# Substitutions in a nanobody against a Denitrovibrio PAS domain-containing protein

Target, a PAS domain-containing protein from Denitrovibrio: MDDVCGAMVQMDLDGRIISWNQSAENILGFKEEEVLGINGVQNIFVNNVGDEDMLDVAKTGEVYYSFESYVRNSNGEMQPVALVTSPISDEEGTVTGVTILISNILLI

Starting nanobody: QVQLQESGGGLVQAGGSLRLSCAASGNSFSFLIMGWYRQAPGKEREFVAAIALNGQTKYADSVKGRFTISRDNAKNTVYLQMNSLKPEDTAVYYCASLFFNYWGQGTQVTVSS

In silico complex, binder last:
């Protein structure tokens, strides 16, 4: 059994949340039903500094790594996290979305 | 399923060096970011260093310039080279998979003055 404790979120290329696991609820405080269909880039994965765009990197088929990201939690706080995004591709190899892994590097 | 095993700890004089290893087995997706943490007696566990699969690294300020994290992806092994060791580096060192909260059992590092 995996004691998987990292948040795992999926978004489409427009940034809309299409899945949100139990660890994401536990770590970020939103229930899945509260966030499905909401634009995650605008509301949760808010970029504080820099020009990196996780969706743009995913569209190239590459994995995006960040040790210095911030996400907005259900209390409205900007929570520092490490994250990794991995592209989701269809059977033709076209990127259709992204899987996002989220961890609080200081509190695990 | 995922197992992490640290080795390389021991007793060393201040100013000395040690190299820790963390052998990982299991699904490679679990190892996108691997890290080292340490816990001294009576203290909270603290972050030491992390390394992503692509080689990007992050260090705690207290170890920058003295410690180097690296990985050998073919061997699924992460290393921590510790140079210029100080008594305050004494702790149990743990290897971890950051996104899946898998932890090794820890290896003791003791730095005597």
């Amino acid at each position: 059994m995996d004691d998987v404790c990292g948040a795992m979120v999926q978004m489409d290329l427009d940034g809309r949340i299409i899945s949100w696991n139990q660890s994401a609820e536990n770590i970020l405080g939103f229930k899945e039903e509260e966030v499905l269909g909401i634009n995650g880039v605008q509301n949760i994965f808010v970029n504080n500094v820099g020009d990196e765009d996780m969706l743009d990197v995913a569209k190239t088929g590459e994995v995006y790594y960040s040790f210095e990201s911030y996400v907005r939690n259900s209390n409205g706080e900007m929570q520092p996290v490490a994250l990794v995004t991995s592209p989701i591709s269809d059977e033709e190899g076209t990127v259709t979305g992204v899987t996002i892994l989220i961890s609080n590097i200081l509190l695990i | 399923q995922v197992q992490l095993q640290e080795s390389g700890g021991g007793l060393v004089q201040a100013g000395g060096s040690l190299r820790l290893s963390c052998a990982a087995s299991g699904n490679s997706f679990s190892f996108l970011i691997m890290g080292w943490y340490r816990q001294a007696p009576g203290k909270e566990r603290e972050f030491v260093a992390a390394i992503a699969l692509n080689g990007q690294t992050k260090y705690a300020d207290s170890v920058k310039g003295r410690f180097t994290i690296s990985r050998d992806n073919a061997k699924n092994t992460v290393y921590l080279q510790m140079n210029s060791l100080k008594p305050e580096d004494t702790a149990v060192y743990y290897c971890a998979s950051l996104f899946f909260n898998y932890w090794g059992q820890g290896t003791q590092v003791t730095v005597s003055s």

The site combines target strands bearing Tyr65, Val84, Leu101 and Ser103 with loops bearing Gly6, Phe67 and Ile105 to Ile108. Numbering runs sequentially along each chain, without an antibody scheme.

All structures and outcomes here are computed from models of the interface, not measured. Each mutant is built on and compared with the reference, the best design so far.

## N54G and N101F

What follows from trading two asparagines for glycine and phenylalanine? The mutant ranks worse. In the reference, CDR2's Asn54 lies against target Tyr65, while CDR3's Asn101 has no regular partner. Glycine removes that CDR2 side chain, but the mutant cannot be placed reliably, so the cause is uncertain.

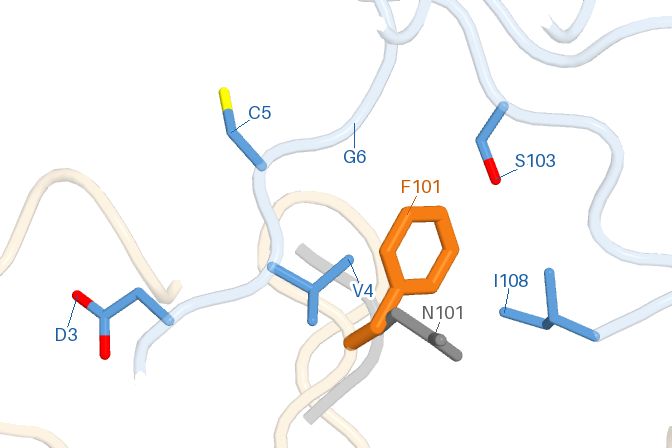
N101F near target Asp3 to Gly6, with the old side chain gray, the new one orange and target residues blue. Here and below, any dashes link polar atoms that lie close in one sampled model; a bond that most other predictions lack is treated as absent in the text.

## A52S and N54Y

How does CDR2 take two new hydroxyl groups? It ranks far worse, with no dependable docking. Binder Ala52 originally fits against target Tyr65 and Phe67, with Asn54 also meeting Tyr65. Larger side chains may crowd these rings.

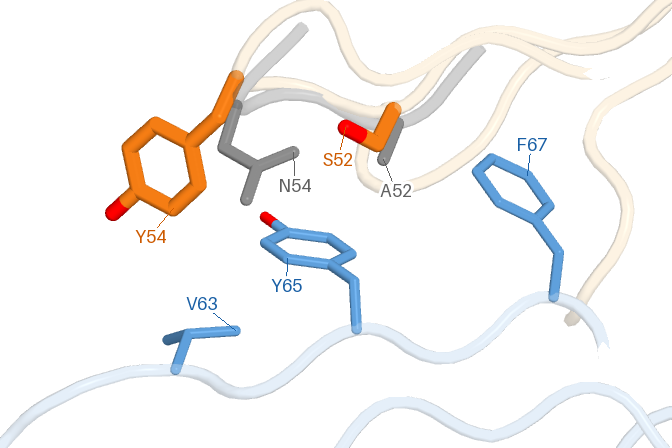
A52S and N54Y beside target Tyr65 and Phe67.

## F29E and N101P

What do an acid in CDR1 and a proline in CDR3 do? This pair ranks better and becomes the reference. Binder Glu29 gives up the phenylalanine's contact with target Leu101, and Pro101 only grazes target Asp2 and Ile105. Binder Phe99 also loses its backbone hydrogen bond to target Gly6. Proline may stiffen CDR3 usefully, but the contacts do not explain the gain.

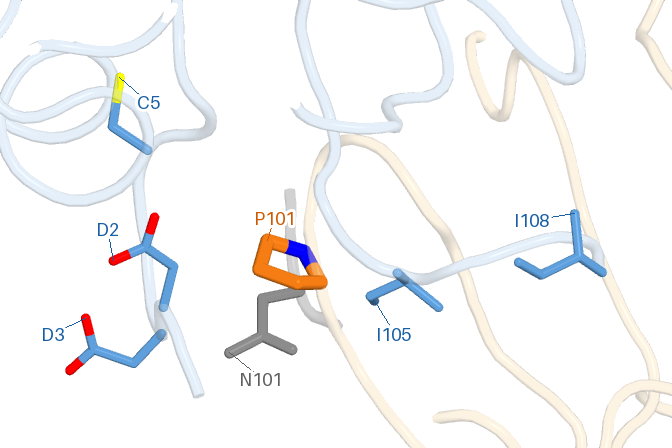
N101P near target Asp2 and Ile105.

## L53K and L98I

What happens when two leucines become lysine and isoleucine? The result ranks better, and both carry forward. In CDR2, Lys53 still meets target Tyr65, as its long hydrocarbon stem allows. In CDR3, Ile98 retains the backbone hydrogen bond to target Ser103 and the contacts with Ile105 and Leu107. The benefit may be indirect, since binder Phe100 now reaches target Gly6 and Leu101.

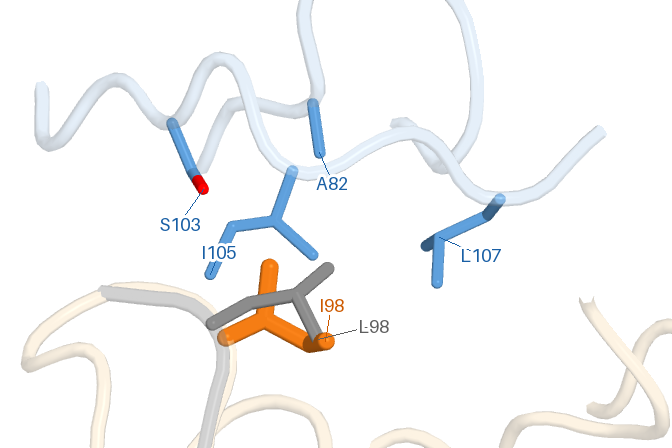
L98I among target Ser103, Ile105 and Leu107.

## N54L, T57Y and F100L

How do two leucines and a tyrosine fare? They rank worse. Binder Leu54 leaves target Tyr65, while Tyr57, like the threonine, only skims target Phe67. Binder Leu100 loses target Leu101 and hardly reaches Gly6. Contact thins in both CDR2 and CDR3, and either loss could matter.

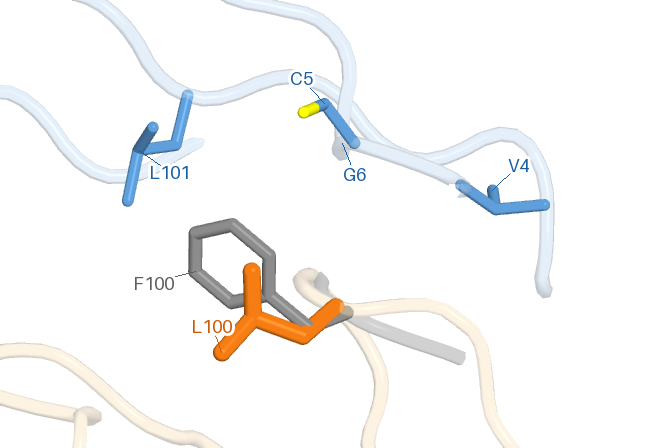
F100L near target Gly6 and Leu101.

## T57L and F99V

What comes of leucine in CDR2 and a smaller residue in CDR3? The mutant ranks better and takes over as the reference. Binder Leu57 remains marginal to target Phe67. Binder Phe99 spans target Ala82 to Val84 and Leu101 to Ser103, whereas Val99 keeps just Val84 and Leu101. Binder Ile33 gains target Tyr65, so a compact valine may let the loops settle differently, though neither substitution is tested alone.

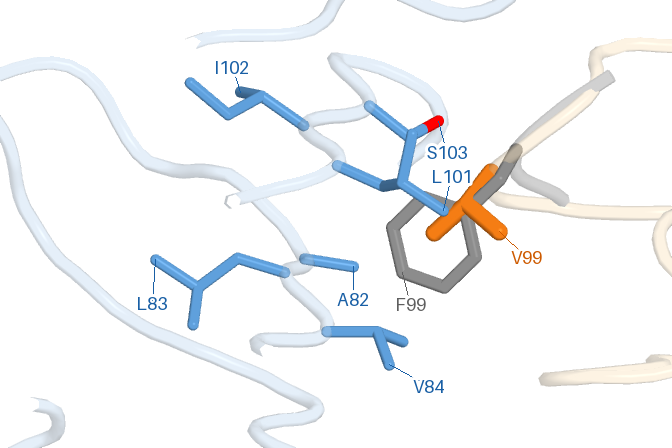
F99V facing target Val84 and Leu101.

## S28P, E29D and S30V

What does rewriting three consecutive CDR1 residues do? It yields a design that ranks better, the new reference. Binder Asp29 touches target Leu101, which the longer glutamate does not do consistently. Pro28 and Val30, like the serines before them, have no lasting target partner, but may shape the loop. Binder Leu32 gains target Tyr65, Val99 gains Leu83 and Pro101 gains Gly6, although binder Ile33 and Phe100 lose contacts.

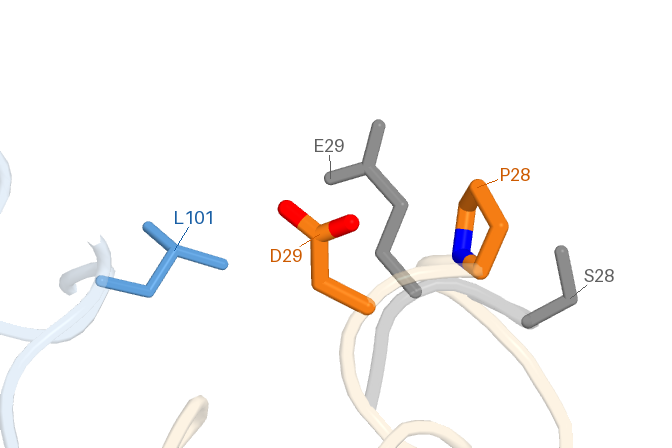
E29D and S28P with target Leu101.

## L57M and K58I

How does CDR2 respond to methionine and isoleucine? The design ranks far worse. Binder Met57 stays as peripheral as the leucine. Lys58 lies along target Phe67 and Leu107 and hydrogen-bonds to the Leu107 backbone, whereas Ile58, with no side-chain donor, keeps only Phe67. Framework Phe47 also loses target Ile108. The lysine probably helps hold the target's tail.

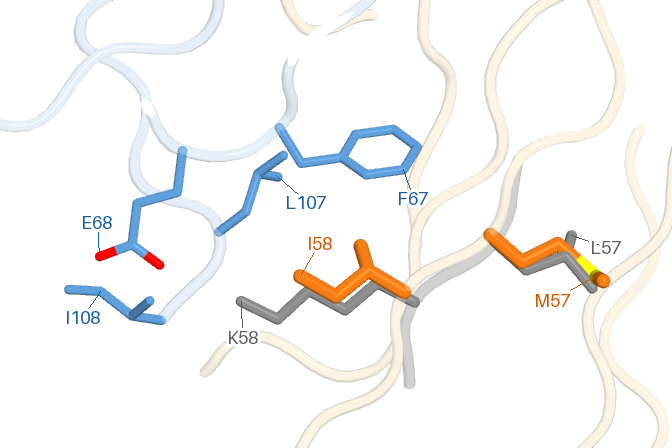
K58I and L57M near target Phe67 and Leu107.

## A52Y and Q56N

What if one CDR2 side chain grows and another shortens? This combination ranks far worse, and its docking is unresolved. Tyrosine may be too large for binder Ala52's place against target Tyr65 and Phe67. Asparagine may also lack the reach that brings binder Gln56 to Phe67.

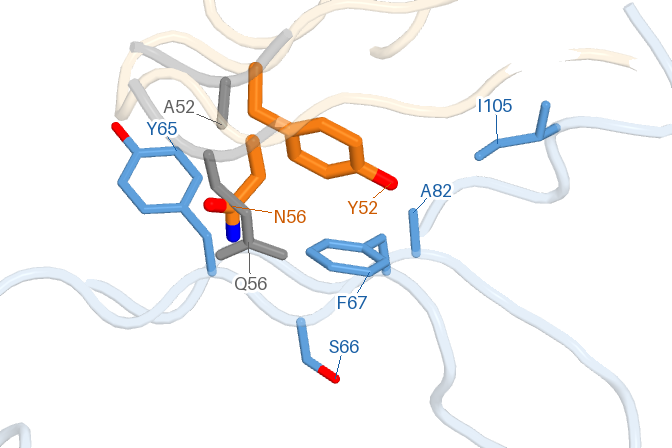
A52Y and Q56N beside target Tyr65 and Phe67.

## N54Y and Q56S

How does tyrosine at binder position 54 fare alongside serine at 56? The pair ranks far worse. The original Asn54 and Gln56 rest against target Tyr65 and Phe67 respectively. No trustworthy complex emerges, so it is unknown whether the added ring or the shortened side chain matters more.

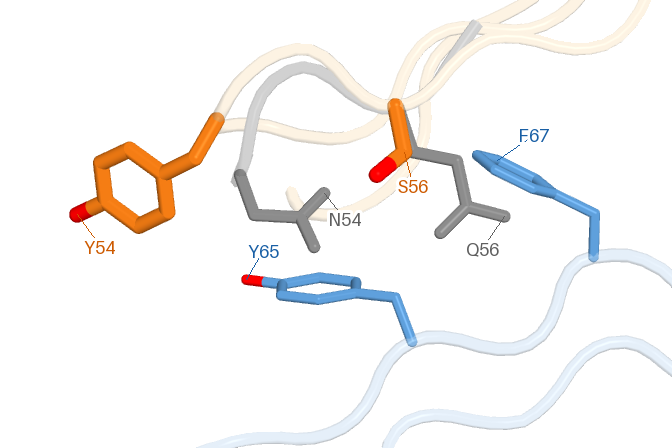
Q56S and N54Y with target Tyr65 and Phe67.

## I33L and N54S

What is the effect of two conservative substitutions? The mutant ranks worse. CDR1's Leu33 still contacts target Phe67 and Val84, and CDR2's Ser54 still meets Tyr65. However, neighboring binder Leu32 loses both target Tyr65 and Val84. A backbone hydrogen bond gained between binder Phe100 and target Gly6 apparently does not compensate.

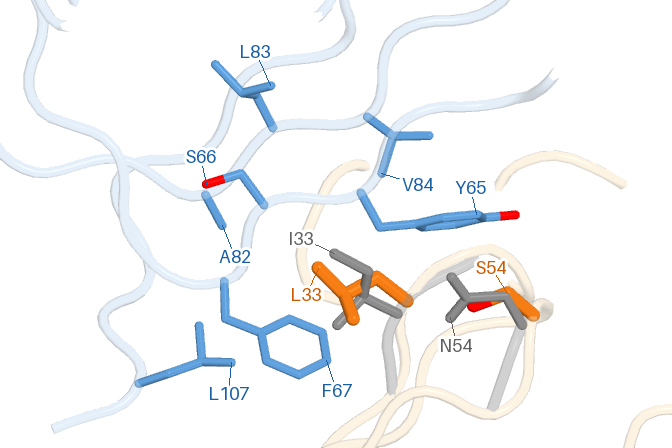
I33L and N54S near target Tyr65, Phe67 and Val84.

## I33L and K53P

And if Leu33 is paired with a CDR2 proline? This version also ranks worse. Binder Leu33 adds target Tyr65 to its contacts, and Pro53 keeps the lysine's contact with that ring. Yet binder Leu32 again loses both partners, and Asp29 leaves target Leu101. The repeated loss suggests that isoleucine's branching at 33 helps position its neighbor.

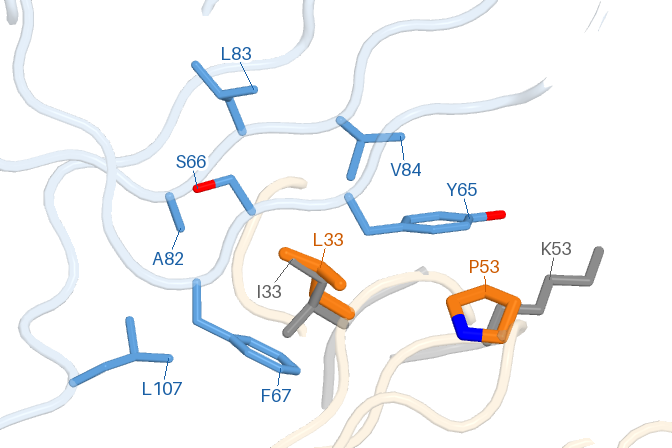
I33L and K53P near target Tyr65, Phe67 and Val84.

## L32I and I51M

How do two hydrophobic exchanges in CDR1 and CDR2 compare? They rank far worse. Binder Ile32 preserves the contacts with target Tyr65 and Val84, while Met51 loses only a faint touch on Phe67. Elsewhere, binder Asp29, Lys53 and Val99 lose target Leu101, Tyr65 and Leu83 respectively. The loops may shift, but the direct contacts hardly account for so large a drop.

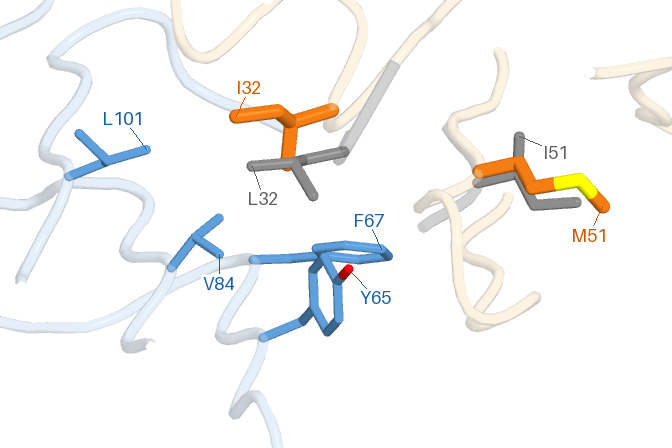
L32I and I51M with target Tyr65, Phe67 and Val84.

## I98D and P101E

What do two acids do in CDR3? The design ranks far worse and has no settled position on the target. Aspartate puts a charge where binder Ile98 meets target Ile105 and Leu107, probably a costly place to shed water. Glutamate removes the rigid proline ring that sits against target Gly6.

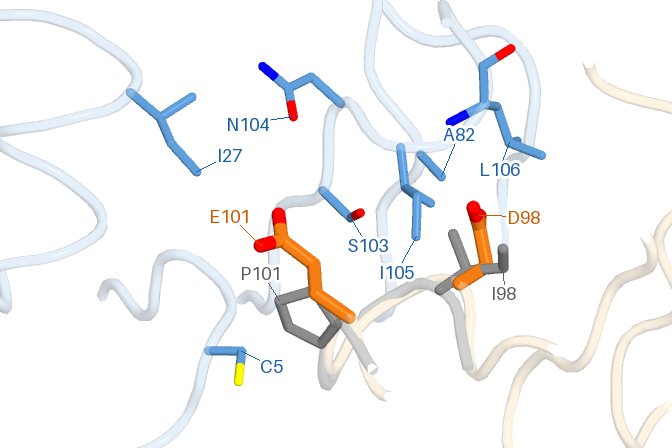
I98D and P101E near target Cys5, Ser103 and Ile105.

## I51Y, N54L and P101F

How does the nanobody take two aromatic rings and a leucine? It ranks far worse. In the reference, binder Ile51 brushes target Phe67, Asn54 meets Tyr65 and Pro101 meets Gly6. Added bulk could disturb either loop, but the modelled complex is too uncertain to say.

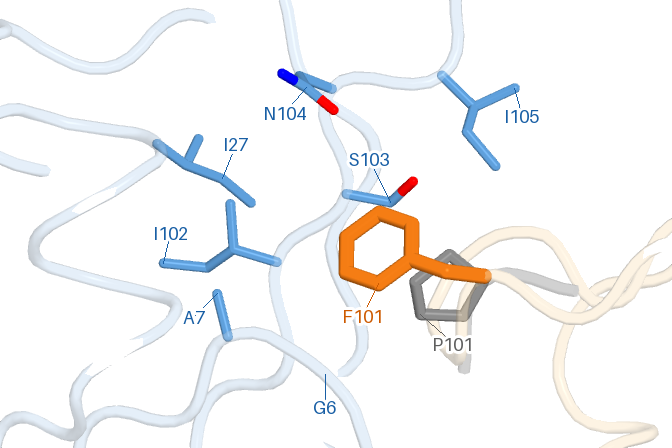
P101F near target Gly6 and Ile102 to Ile105.

## A50V, Q56L and K58D

What follows from a more hydrophobic CDR2 with a charge reversal? This mutant ranks far worse. Binder Val50 meets target Phe67 and Leu106 in place of Leu107, and Leu56 keeps Phe67. Binder Asp58 also keeps Phe67 but loses Leu107 and the hydrogen bond, and Ile98 loses Leu107 too. As with K58I, a loosened hold on the target's tail is a plausible cause.

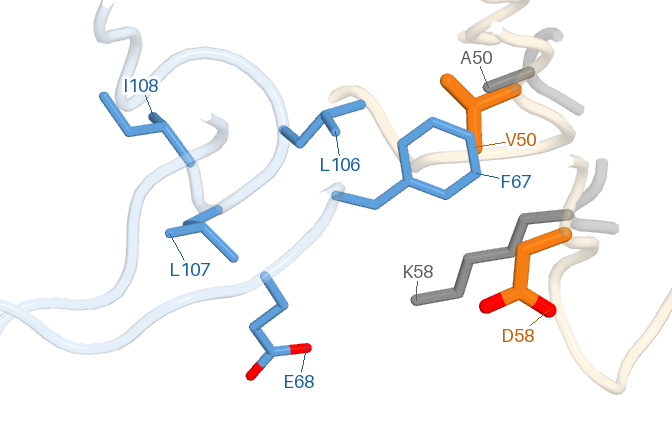
K58D and A50V near target Phe67, Leu106 and Leu107.

## The final design and the target's preferences

The best design is the reference established by S28P, E29D and S30V. It ranks far better than the start, has a confidently predicted interface, and differs from the start by S28P, F29D, S30V, L53K, T57L, L98I, F99V and N101P.

Final sequence: QVQLQESGGGLVQAGGSLRLSCAASGNPDVFLIMGWYRQAPGKEREFVAAIAKNGQLKYADSVKGRFTISRDNAKNTVYLQMNSLKPEDTAVYYCASIVFPYWGQGTQVTVSS

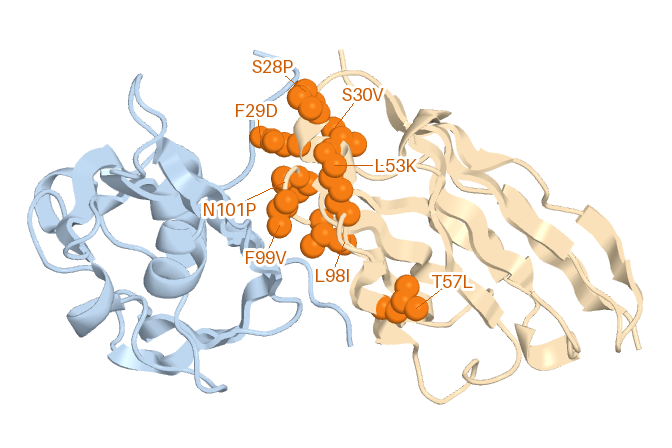
The final complex, with the target pale blue, the binder pale orange and side chains changed from the start as orange spheres.

Because substitutions come in groups, individual preferences are inferences. Around target Tyr65, Phe67 and Val84, the predictions favor binder Leu32 and Ile33, a small Ala52, the long side chains of Lys53 and Gln56, and Asn54. Every mutant replacing Asn54 ranks worse.

Along the target's tail, they favor a hydrophobic Ile98, whose backbone bonds to target Ser103, and Lys58, which donates a hydrogen bond to the backbone of target Leu107. The binder's framework aromatics Tyr37, Phe47 and Trp103 cover target Ile105, Leu107 and Ile108. A compact Val99 suits target Val84 and Leu101, with binder Phe100 and Pro101 beside target Cys5 and Gly6.

The predictions argue against enlarging binder position 52, removing Lys58, putting acids at 98 and 101 or phenylalanine at 101, and swapping leucine and isoleucine at 32 or 33.